How does an antibody hold a site that is part loop and part helix? On this bacterial putative pterin-4-alpha-carbinolamine dehydratase, an N-terminal loop lies beside helices bearing both greasy and charged side chains. A binder must fit that shape and compensate any polar group it takes away from water.

Target sequence: MASRQVLDAATVSMALEGLPGWKADGNATISKHFEFDSHITAMGFVVKVAMAAEVMDHHPDLRIVYNKVDITLSTHDAGGVTALDMELAGKIDSSA

Starting antibody Fv: VH: QITLKESGPTLVKPTQTLTLTCTVSGFSLTDYSVHWIRQPPGKALEWLGVILYVGVKFYNAAFMSRLTITKDNSKNQVVLTMNNMDPVDTATYYCARSENSEWYLDYWGQGTLVTVSS VL: DIQMTQSPSSLSASVGDRVTITCKASQDIDDYLAWYQQKPGKAPKLLIYDASNLYTGVPDRFSGSGYGTDFTFTISSLQPEDIATYFCQQLYNGNFTFGQGTKLEIK

Predicted starting complex, target first:
Amino acid sequence: MASRQVLDAATVSMALEGLPGWKADGNATISKHFEFDSHITAMGFVVKVAMAAEVMDHHPDLRIVYNKVDITLSTHDAGGVTALDMELAGKIDSSA
Amino acid sequence: QITLKESGPTLVKPTQTLTLTCTVSGFSLTDYSVHWIRQPPGKALEWLGVILYVGVKFYNAAFMSRLTITKDNSKNQVVLTMNNMDPVDTATYYCARSENSEWYLDYWGQGTLVTVSS
Amino acid sequence: DIQMTQSPSSLSASVGDRVTITCKASQDIDDYLAWYQQKPGKAPKLLIYDASNLYTGVPDRFSGSGYGTDFTFTISSLQPEDIATYFCQQLYNGNFTFGQGTKLEIK
Repeated sequence: MASRQVLDAATVSMALEGLPGWKADGNATISKHFEFDSHITAMGFVVKVAMAAEVMDHHPDLRIVYNKVDITLSTHDAGGVTALDMELAGKIDSSA
Repeated sequence: QITLKESGPTLVKPTQTLTLTCTVSGFSLTDYSVHWIRQPPGKALEWLGVILYVGVKFYNAAFMSRLTITKDNSKNQVVLTMNNMDPVDTATYYCARSENSEWYLDYWGQGTLVTVSS
Repeated sequence: DIQMTQSPSSLSASVGDRVTITCKASQDIDDYLAWYQQKPGKAPKLLIYDASNLYTGVPDRFSGSGYGTDFTFTISSLQPEDIATYFCQQLYNGNFTFGQGTKLEIK
């Protein structure tokens, strides 16, 4: 089992060096904005993200406006960002 | 058949940089994370760091300033680089894998002894 | 940060005996603990994860229990092939520290 301990802000910042475009709010959340050519392309991406999240049993906050998708990650039970959020962020990037 | 094999120099002089390569077979580096662990002679195992299957890295705080872990998914290789080696770094170095969001180490390489001396 | 202290550091037992090894964490690690077997000159082999879950293919004479700081590893009926050193590892956070090991010998 990967650690579910909340990462401190410095650890979050370092981990994000491997995740281009992801932004941290201290150690509370990480988030990224995605923009696609069309609504249907954006929805295809959202479906891929949902499948990855279901396999991990770890789910993002998603906001969809036409061709734009905003994704916010945190581990709710832990009260902040954990290694699971970093793993899911990487899978989300692979889905784009 | 799942295997991991460490390769690289067995003798390194103090202050030099150690580079070890873990070559994997029977699984994809896009599905499994690879950790580096060492065991000094007669002492406990020490976890050094991990490169996750998604490419994110975590390092042991005690080694963080002189460790780098990289990988090439297409070559099935994970590379450990450790700067400024010292005789206290003499140890058997292992690579080991973990599943996706699980970090327990289910398959290990055979290990390679690295001696640091003049 | 998190220290793992194993007890005992070595022990001898007879075939068929029940063997118990403990690990104590310096702080609460929930159930994020693994147990490994290491035979001389070989890499460690995973036996138990999440304190109590038997890894695939591991004989059911091996078991683990515990939560928080105190963890127990048990071999219900010792076999000759169980001669090894046994290690715990915390997977809670930080440096994922190993215990110093318990060397098990057969009388």

HC and LC denote the antibody's heavy and light chains, each numbered sequentially. All structures and changes in binding here are computed, not measured. Each round makes swaps in the template, the best design so far.

Can V to I at HC position 56, with L to N at LC position 91, be regarded as beneficial for engaging the target?

Prediction: No, the pair is strongly detrimental. In the template, HC V56 in CDR-H2 rests against target L19 and M86, while LC L91 in CDR-L3 only grazes the target's N-terminus. The variant cannot be placed reliably, so its contacts offer no explanation. The template stays.

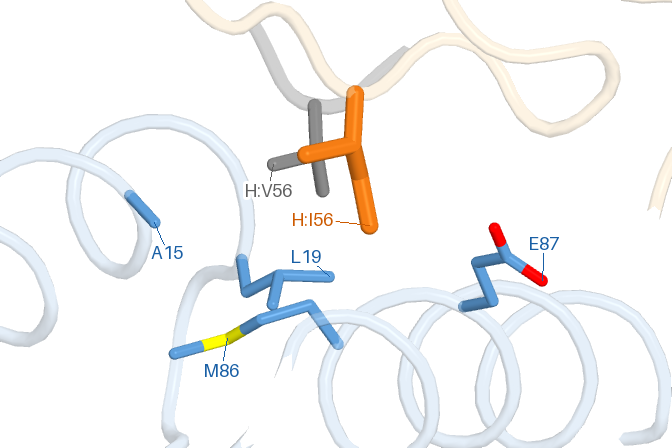
V to I at HC position 56, with the old side chain gray, the new one orange, and target A15, L19, M86 and E87 blue. Each close-up shows one of several predicted models, with close polar atoms joined by dashes; the text counts only contacts that most of the models share.

Is a variant with L to D at LC position 91 and G to V at LC position 94 expected to keep, gain or lose binding?

Prediction: Likely to gain binding. Neither new residue holds a steady target contact. Nearby, LC N93 gains hydrogen bonds to target S3 and Q5, while LC Y92 loses its bond to Q5. The pair may act indirectly by reshaping CDR-L3. Both swaps enter the template.

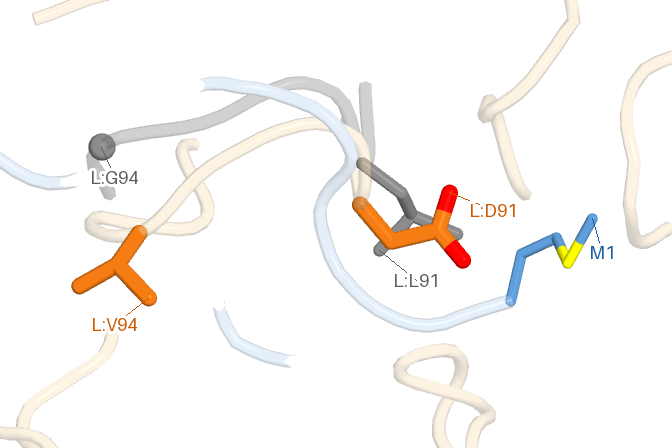
L to D at LC position 91 and G to V at 94, with target M1.

How do S to N at HC position 101 and E to V at HC position 102 look for binding?

Prediction: Poor; binding deteriorates. In CDR-H3, HC S101 hydrogen-bonds to target E87 through both side chain and backbone. Asparagine loses those bonds, though it still pairs with the backbone of target M1 and A2. Valine cannot replace glutamate's bond to the M1 backbone. Either loss could matter, and neither swap is kept.

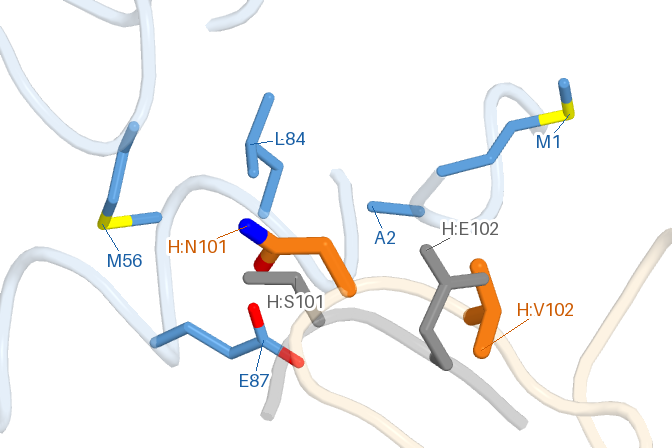
S to N at HC position 101 and E to V at 102, with target M1, A2 and E87.

Can Y to F at HC position 53 be considered beneficial?

Prediction: No, it is highly detrimental. This CDR-H2 tyrosine lies against target E87 and hydrogen-bonds to it. Phenylalanine touches target E87 and K91 but has no hydroxyl to donate, and HC S101 also loses its backbone bond to target M1. The ring probably now covers a carboxylate without satisfying it. Tyrosine stays.

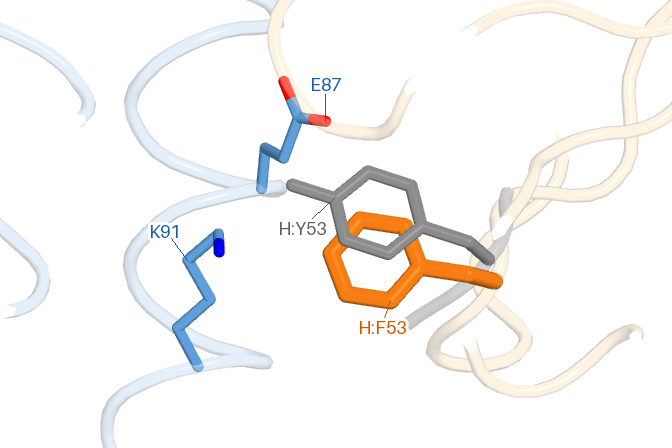
Y to F at HC position 53, with target E87 and K91.

Should we expect V to I at HC position 54, with S to D at HC position 101, to keep, gain or lose binding?

Prediction: Likely to lose a great deal. Isoleucine retains valine's contacts with target E87 and G90. Aspartate, however, replaces serine's hydrogen bonds to E87 with a nearby negative charge, and HC F58 loses touch with target M86. Repulsion is a plausible cause, although the swaps are not tested separately. Both are dropped.

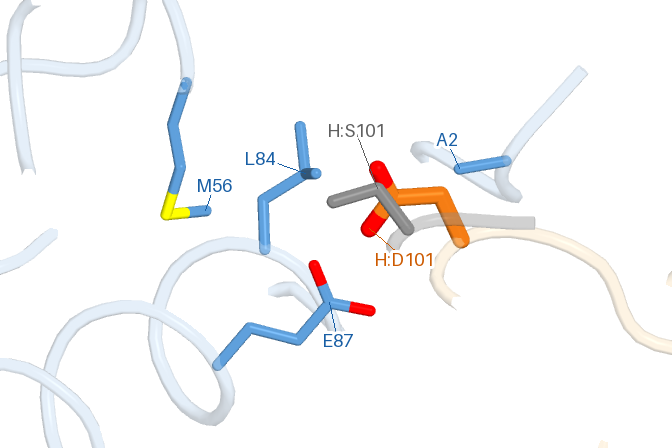
S to D at HC position 101, with target A2, M56, L84 and E87.

How do F to Y at HC position 58 and Y to N at LC position 92 look?

Prediction: Poor; binding weakens. HC F58 nestles among target L7, T11, A15, A83 and M86, whereas tyrosine keeps only L7 and T11, perhaps because its hydroxyl suits this largely nonpolar patch badly. LC N92 preserves a backbone bond to target S3 but gives up the ring's contact with Q5, so the cost may be shared. The template stands.

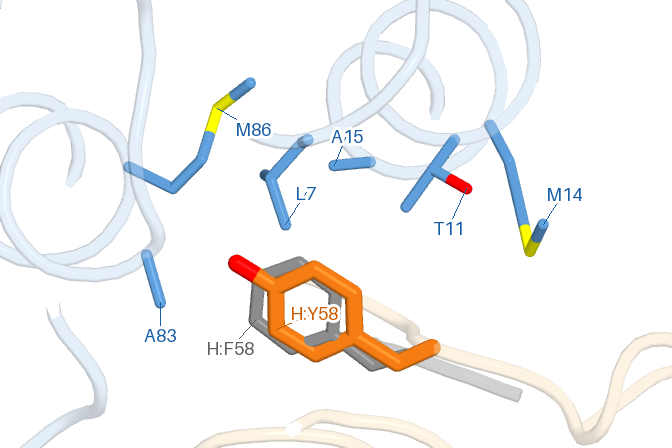
F to Y at HC position 58, with target L7, T11, A15, A83 and M86.

Does engagement benefit from E to T at HC position 102 and W to L at HC position 103?

Prediction: No, it suffers severely. Both original residues hydrogen-bond to the backbone of target M1, and the tryptophan also leans on target A2 and A83. Smaller replacements may fail to reach these partners, but no trustworthy pose emerges to confirm that. Neither is adopted.

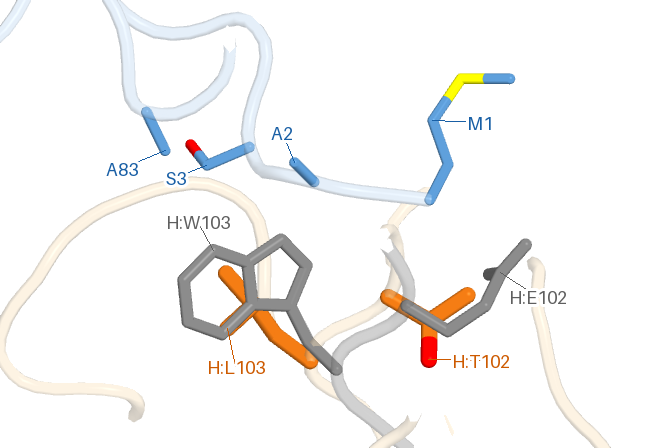
E to T at HC position 102 and W to L at 103, with target M1, A2 and A83.

Will V to I at HC position 56, with S to F at HC position 101, keep, gain or lose binding?

Prediction: Likely to lose it by a wide margin. Both swaps add bulk, the first beside target L19 and M86, the second where serine's hydroxyl bonds to target E87. Crowding and a lost bond are reasonable guesses, though the variant's placement is uncertain. The template is unchanged.

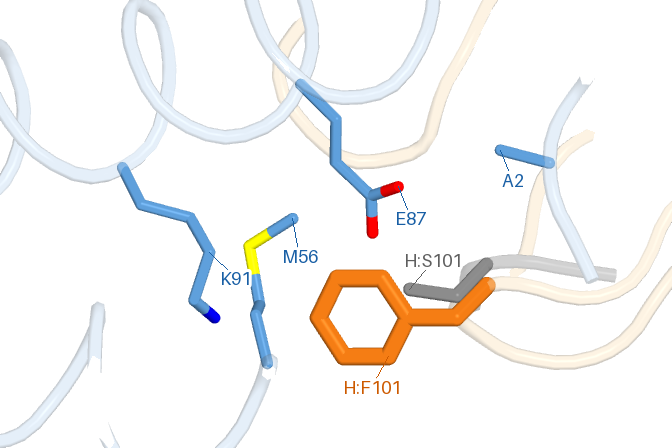
S to F at HC position 101, overlaid on the template's pose, with target A2, M56, E87 and K91.

How does N to Q at HC position 100 look for binding?

Prediction: Promising: binding improves. Asparagine just brushes target E87, and the longer glutamine also brushes target K91. HC L52 gains contact with E87, while HC S101 loses its backbone bond to target M1. These small shifts do not clearly explain the gain. HC Q100 joins the template.

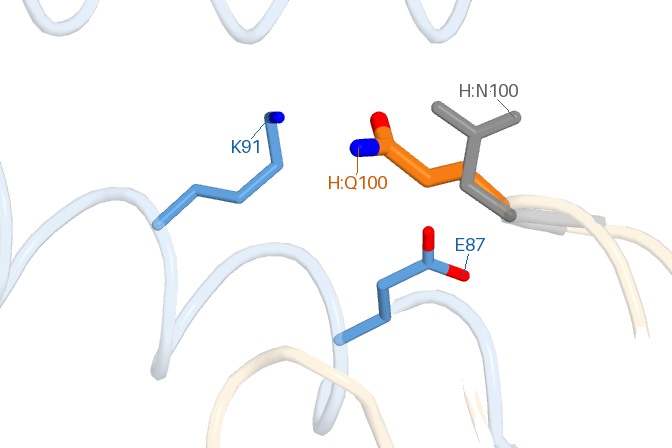
N to Q at HC position 100, with target E87 and K91.

Can S to N at HC position 101, with W to L at HC position 103, be regarded as beneficial?

Prediction: No, the pair is very detrimental. Asparagine keeps the backbone bond to target E87 but loses the side-chain one, and leucine gives up tryptophan's contact with target A83. HC L52 also parts from E87. The grip on this helix seems to loosen, and both swaps are discarded.

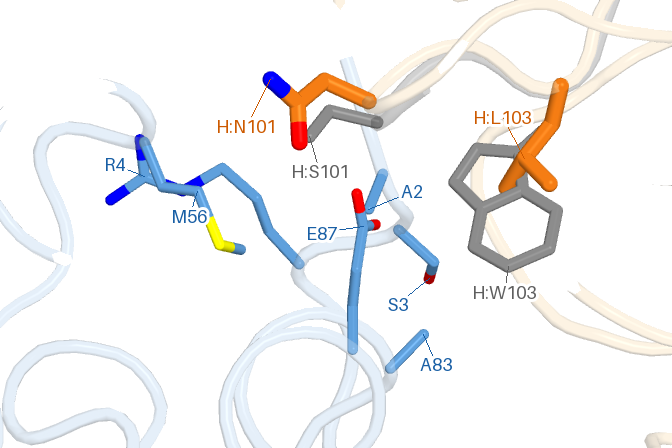
S to N at HC position 101 and W to L at 103, with target A2, A83 and E87.

Is binding kept, gained or lost with S to D at HC position 33 and N to D at LC position 93?

Prediction: Likely kept. HC D33 in CDR-H1 skims target M1, where serine had no steady contact. LC D93 loses asparagine's hydrogen bond to target Q5. LC V94 gains contact with target L7, possibly offsetting this and CDR-H3's losses at target A83 and E87. The template remains.

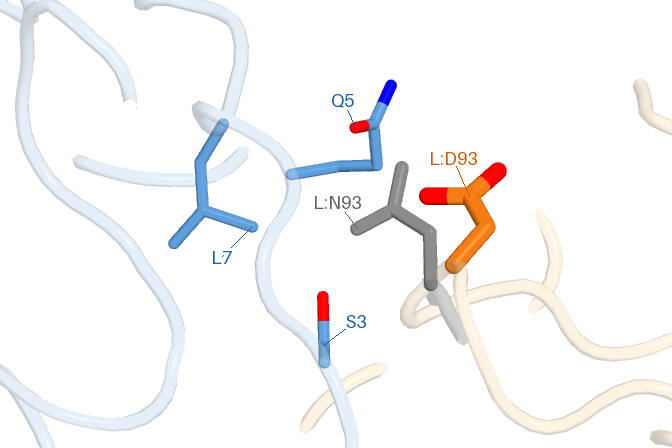
N to D at LC position 93, with target S3, Q5 and L7.

How do V to Y at HC position 56 and S to H at HC position 101 look?

Prediction: Very poor; binding deteriorates sharply. Rings replace the compact valine against target L19 and M86 and the small serine bonded to target E87. Space may be short at either spot, but there is no dependable pose to inspect. Neither swap carries forward.

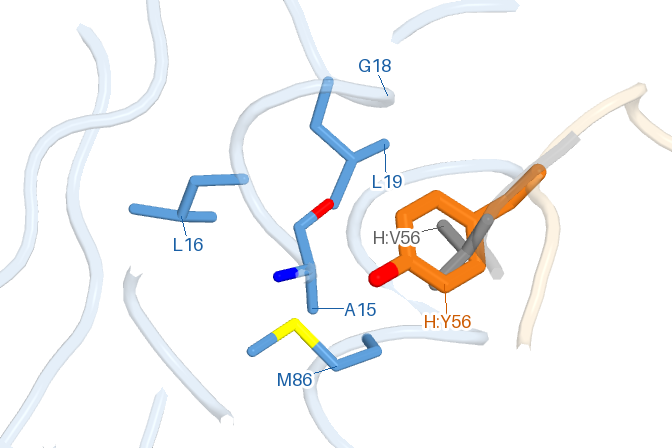
V to Y at HC position 56, with target A15, L19 and M86.

Are D to I at LC position 30 and Y to S at LC position 92 beneficial?

Prediction: No, together they are inconsequential. Isoleucine in CDR-L1 makes a nonpolar contact with target A2 that aspartate lacked. Serine gives up tyrosine's packing against target Q5, and LC N93 loses its bond there. Gain and loss may cancel, and the template stays.

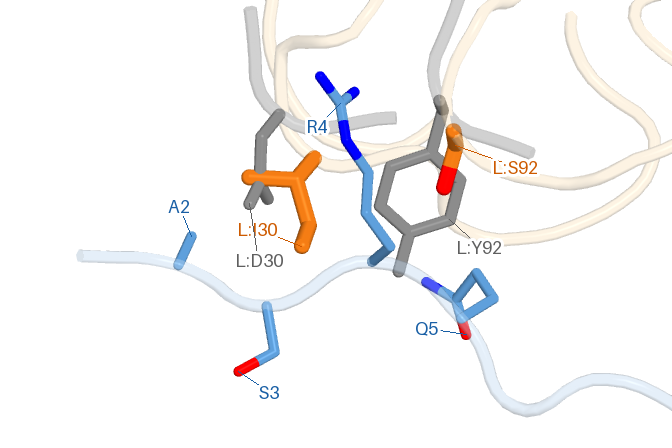
D to I at LC position 30 and Y to S at 92, with target A2, S3, R4 and Q5.

Is Y to F at LC position 92 expected to keep, gain or lose binding?

Prediction: Likely to keep it. The ring still lies on target Q5 and now meets R4, while LC V94 reaches target L7. Unlike the hydroxyl of HC Y53, this one appears dispensable. The template retains tyrosine.

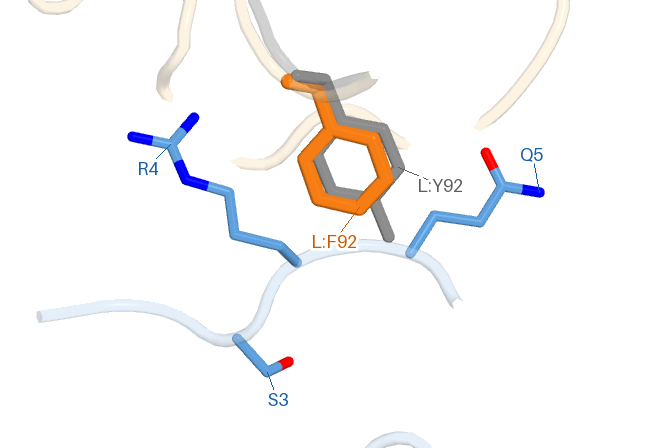
Y to F at LC position 92, with target S3, R4 and Q5.

How does V to I at HC position 56 look on its own?

Prediction: Poor; binding declines. Isoleucine touches target L19 and M86 just as valine does. Target K91 loses contact with HC V54 but gains a bond from HC Q100. The contacts give no clear cause, though the extra carbon may nudge CDR-H2, which would fit the earlier losses involving larger residues here. Valine stays.

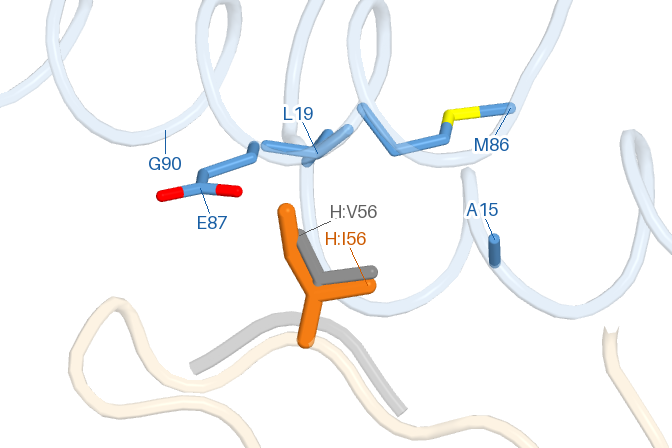
V to I at HC position 56, with target A15, L19, M86 and G90.

Can N to D at LC position 93, with F to L at LC position 96, be regarded as beneficial?

Prediction: Yes, greatly so. Aspartate stays against target Q5 without asparagine's hydrogen bond, and neither residue at LC position 96 steadily touches the target. Elsewhere, LC Y92 gains a backbone pairing with target R4, HC E102 settles against target M1, and HC V56 trades target M86 for A15, while LC Y32 loses a bond to target A2. Leucine may let the loops resettle, but neither swap is tested alone. Both enter the template.

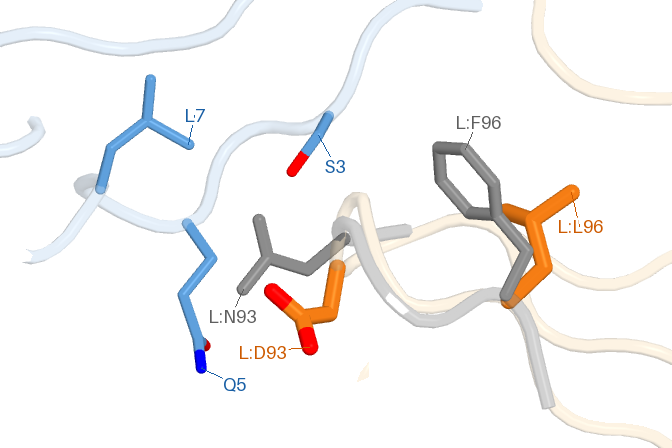
N to D at LC position 93 and F to L at 96, with target S3, Q5 and L7.

On this new template, does Y to F at LC position 92 keep, gain or lose binding?

Prediction: Likely to keep it. Phenylalanine preserves the packing against target R4 and Q5 and the backbone pairing with Q5, although backbone bonds to target S3 and R4 disappear. Again the hydroxyl seems to add little, and the swap is not taken.

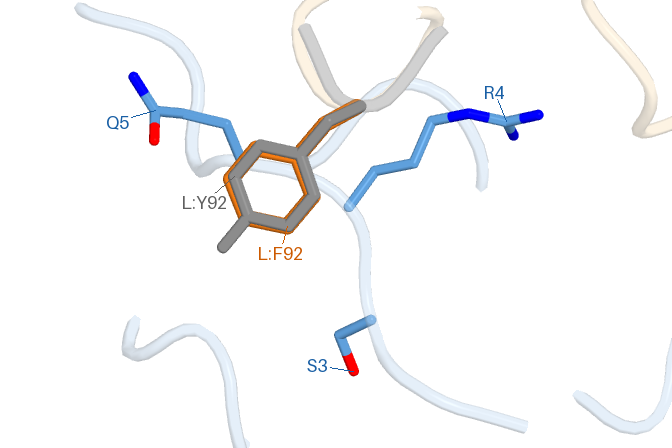
Y to F at LC position 92, beside target S3, R4 and Q5.

The best design overall is the template from round 16, carrying HC Q100 and LC D91, D93, V94 and L96. It is predicted to bind far better than the start, with a confidently modelled interface.

Final sequence: VH: QITLKESGPTLVKPTQTLTLTCTVSGFSLTDYSVHWIRQPPGKALEWLGVILYVGVKFYNAAFMSRLTITKDNSKNQVVLTMNNMDPVDTATYYCARSEQSEWYLDYWGQGTLVTVSS VL: DIQMTQSPSSLSASVGDRVTITCKASQDIDDYLAWYQQKPGKAPKLLIYDASNLYTGVPDRFSGSGYGTDFTFTISSLQPEDIATYFCQQDYDVNLTFGQGTKLEIK

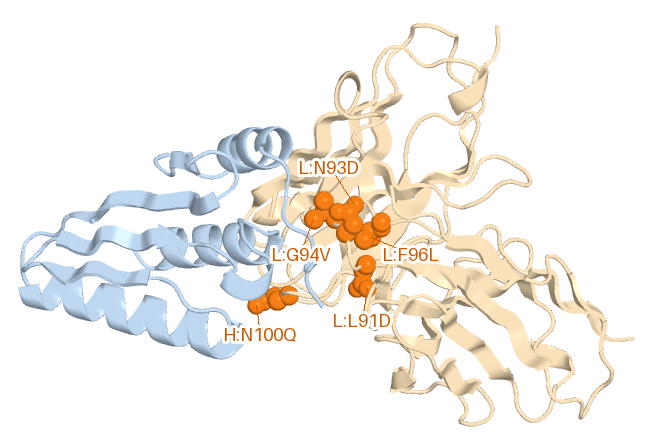
The final complex, with the target pale blue, the binder pale orange and side chains that differ from the start as orange spheres.

What does this target want from a binder? At target E87, the predictions favor neutral hydroxyl donors, HC Y53 and the small HC S101. On the nonpolar helical patch, they favor a compact HC V56 against target A15 and L19, and the plain ring of HC F58 among target L7, T11, A15, A83 and M86. The target's N-terminal loop is held by the backbones of HC S101 and LC Y92, helped by HC E102 and LC Y32, and either tyrosine or phenylalanine serves at LC position 92.

The predicted gains come at the edges of this core, from glutamine at HC position 100 and paired swaps in CDR-L3. The predictions argue against removing the HC Y53 hydroxyl or enlarging HC V56. On evidence from paired swaps only, they also discourage bulk or negative charge at HC position 101, a hydroxyl on HC F58, and shrinking HC E102 or W103.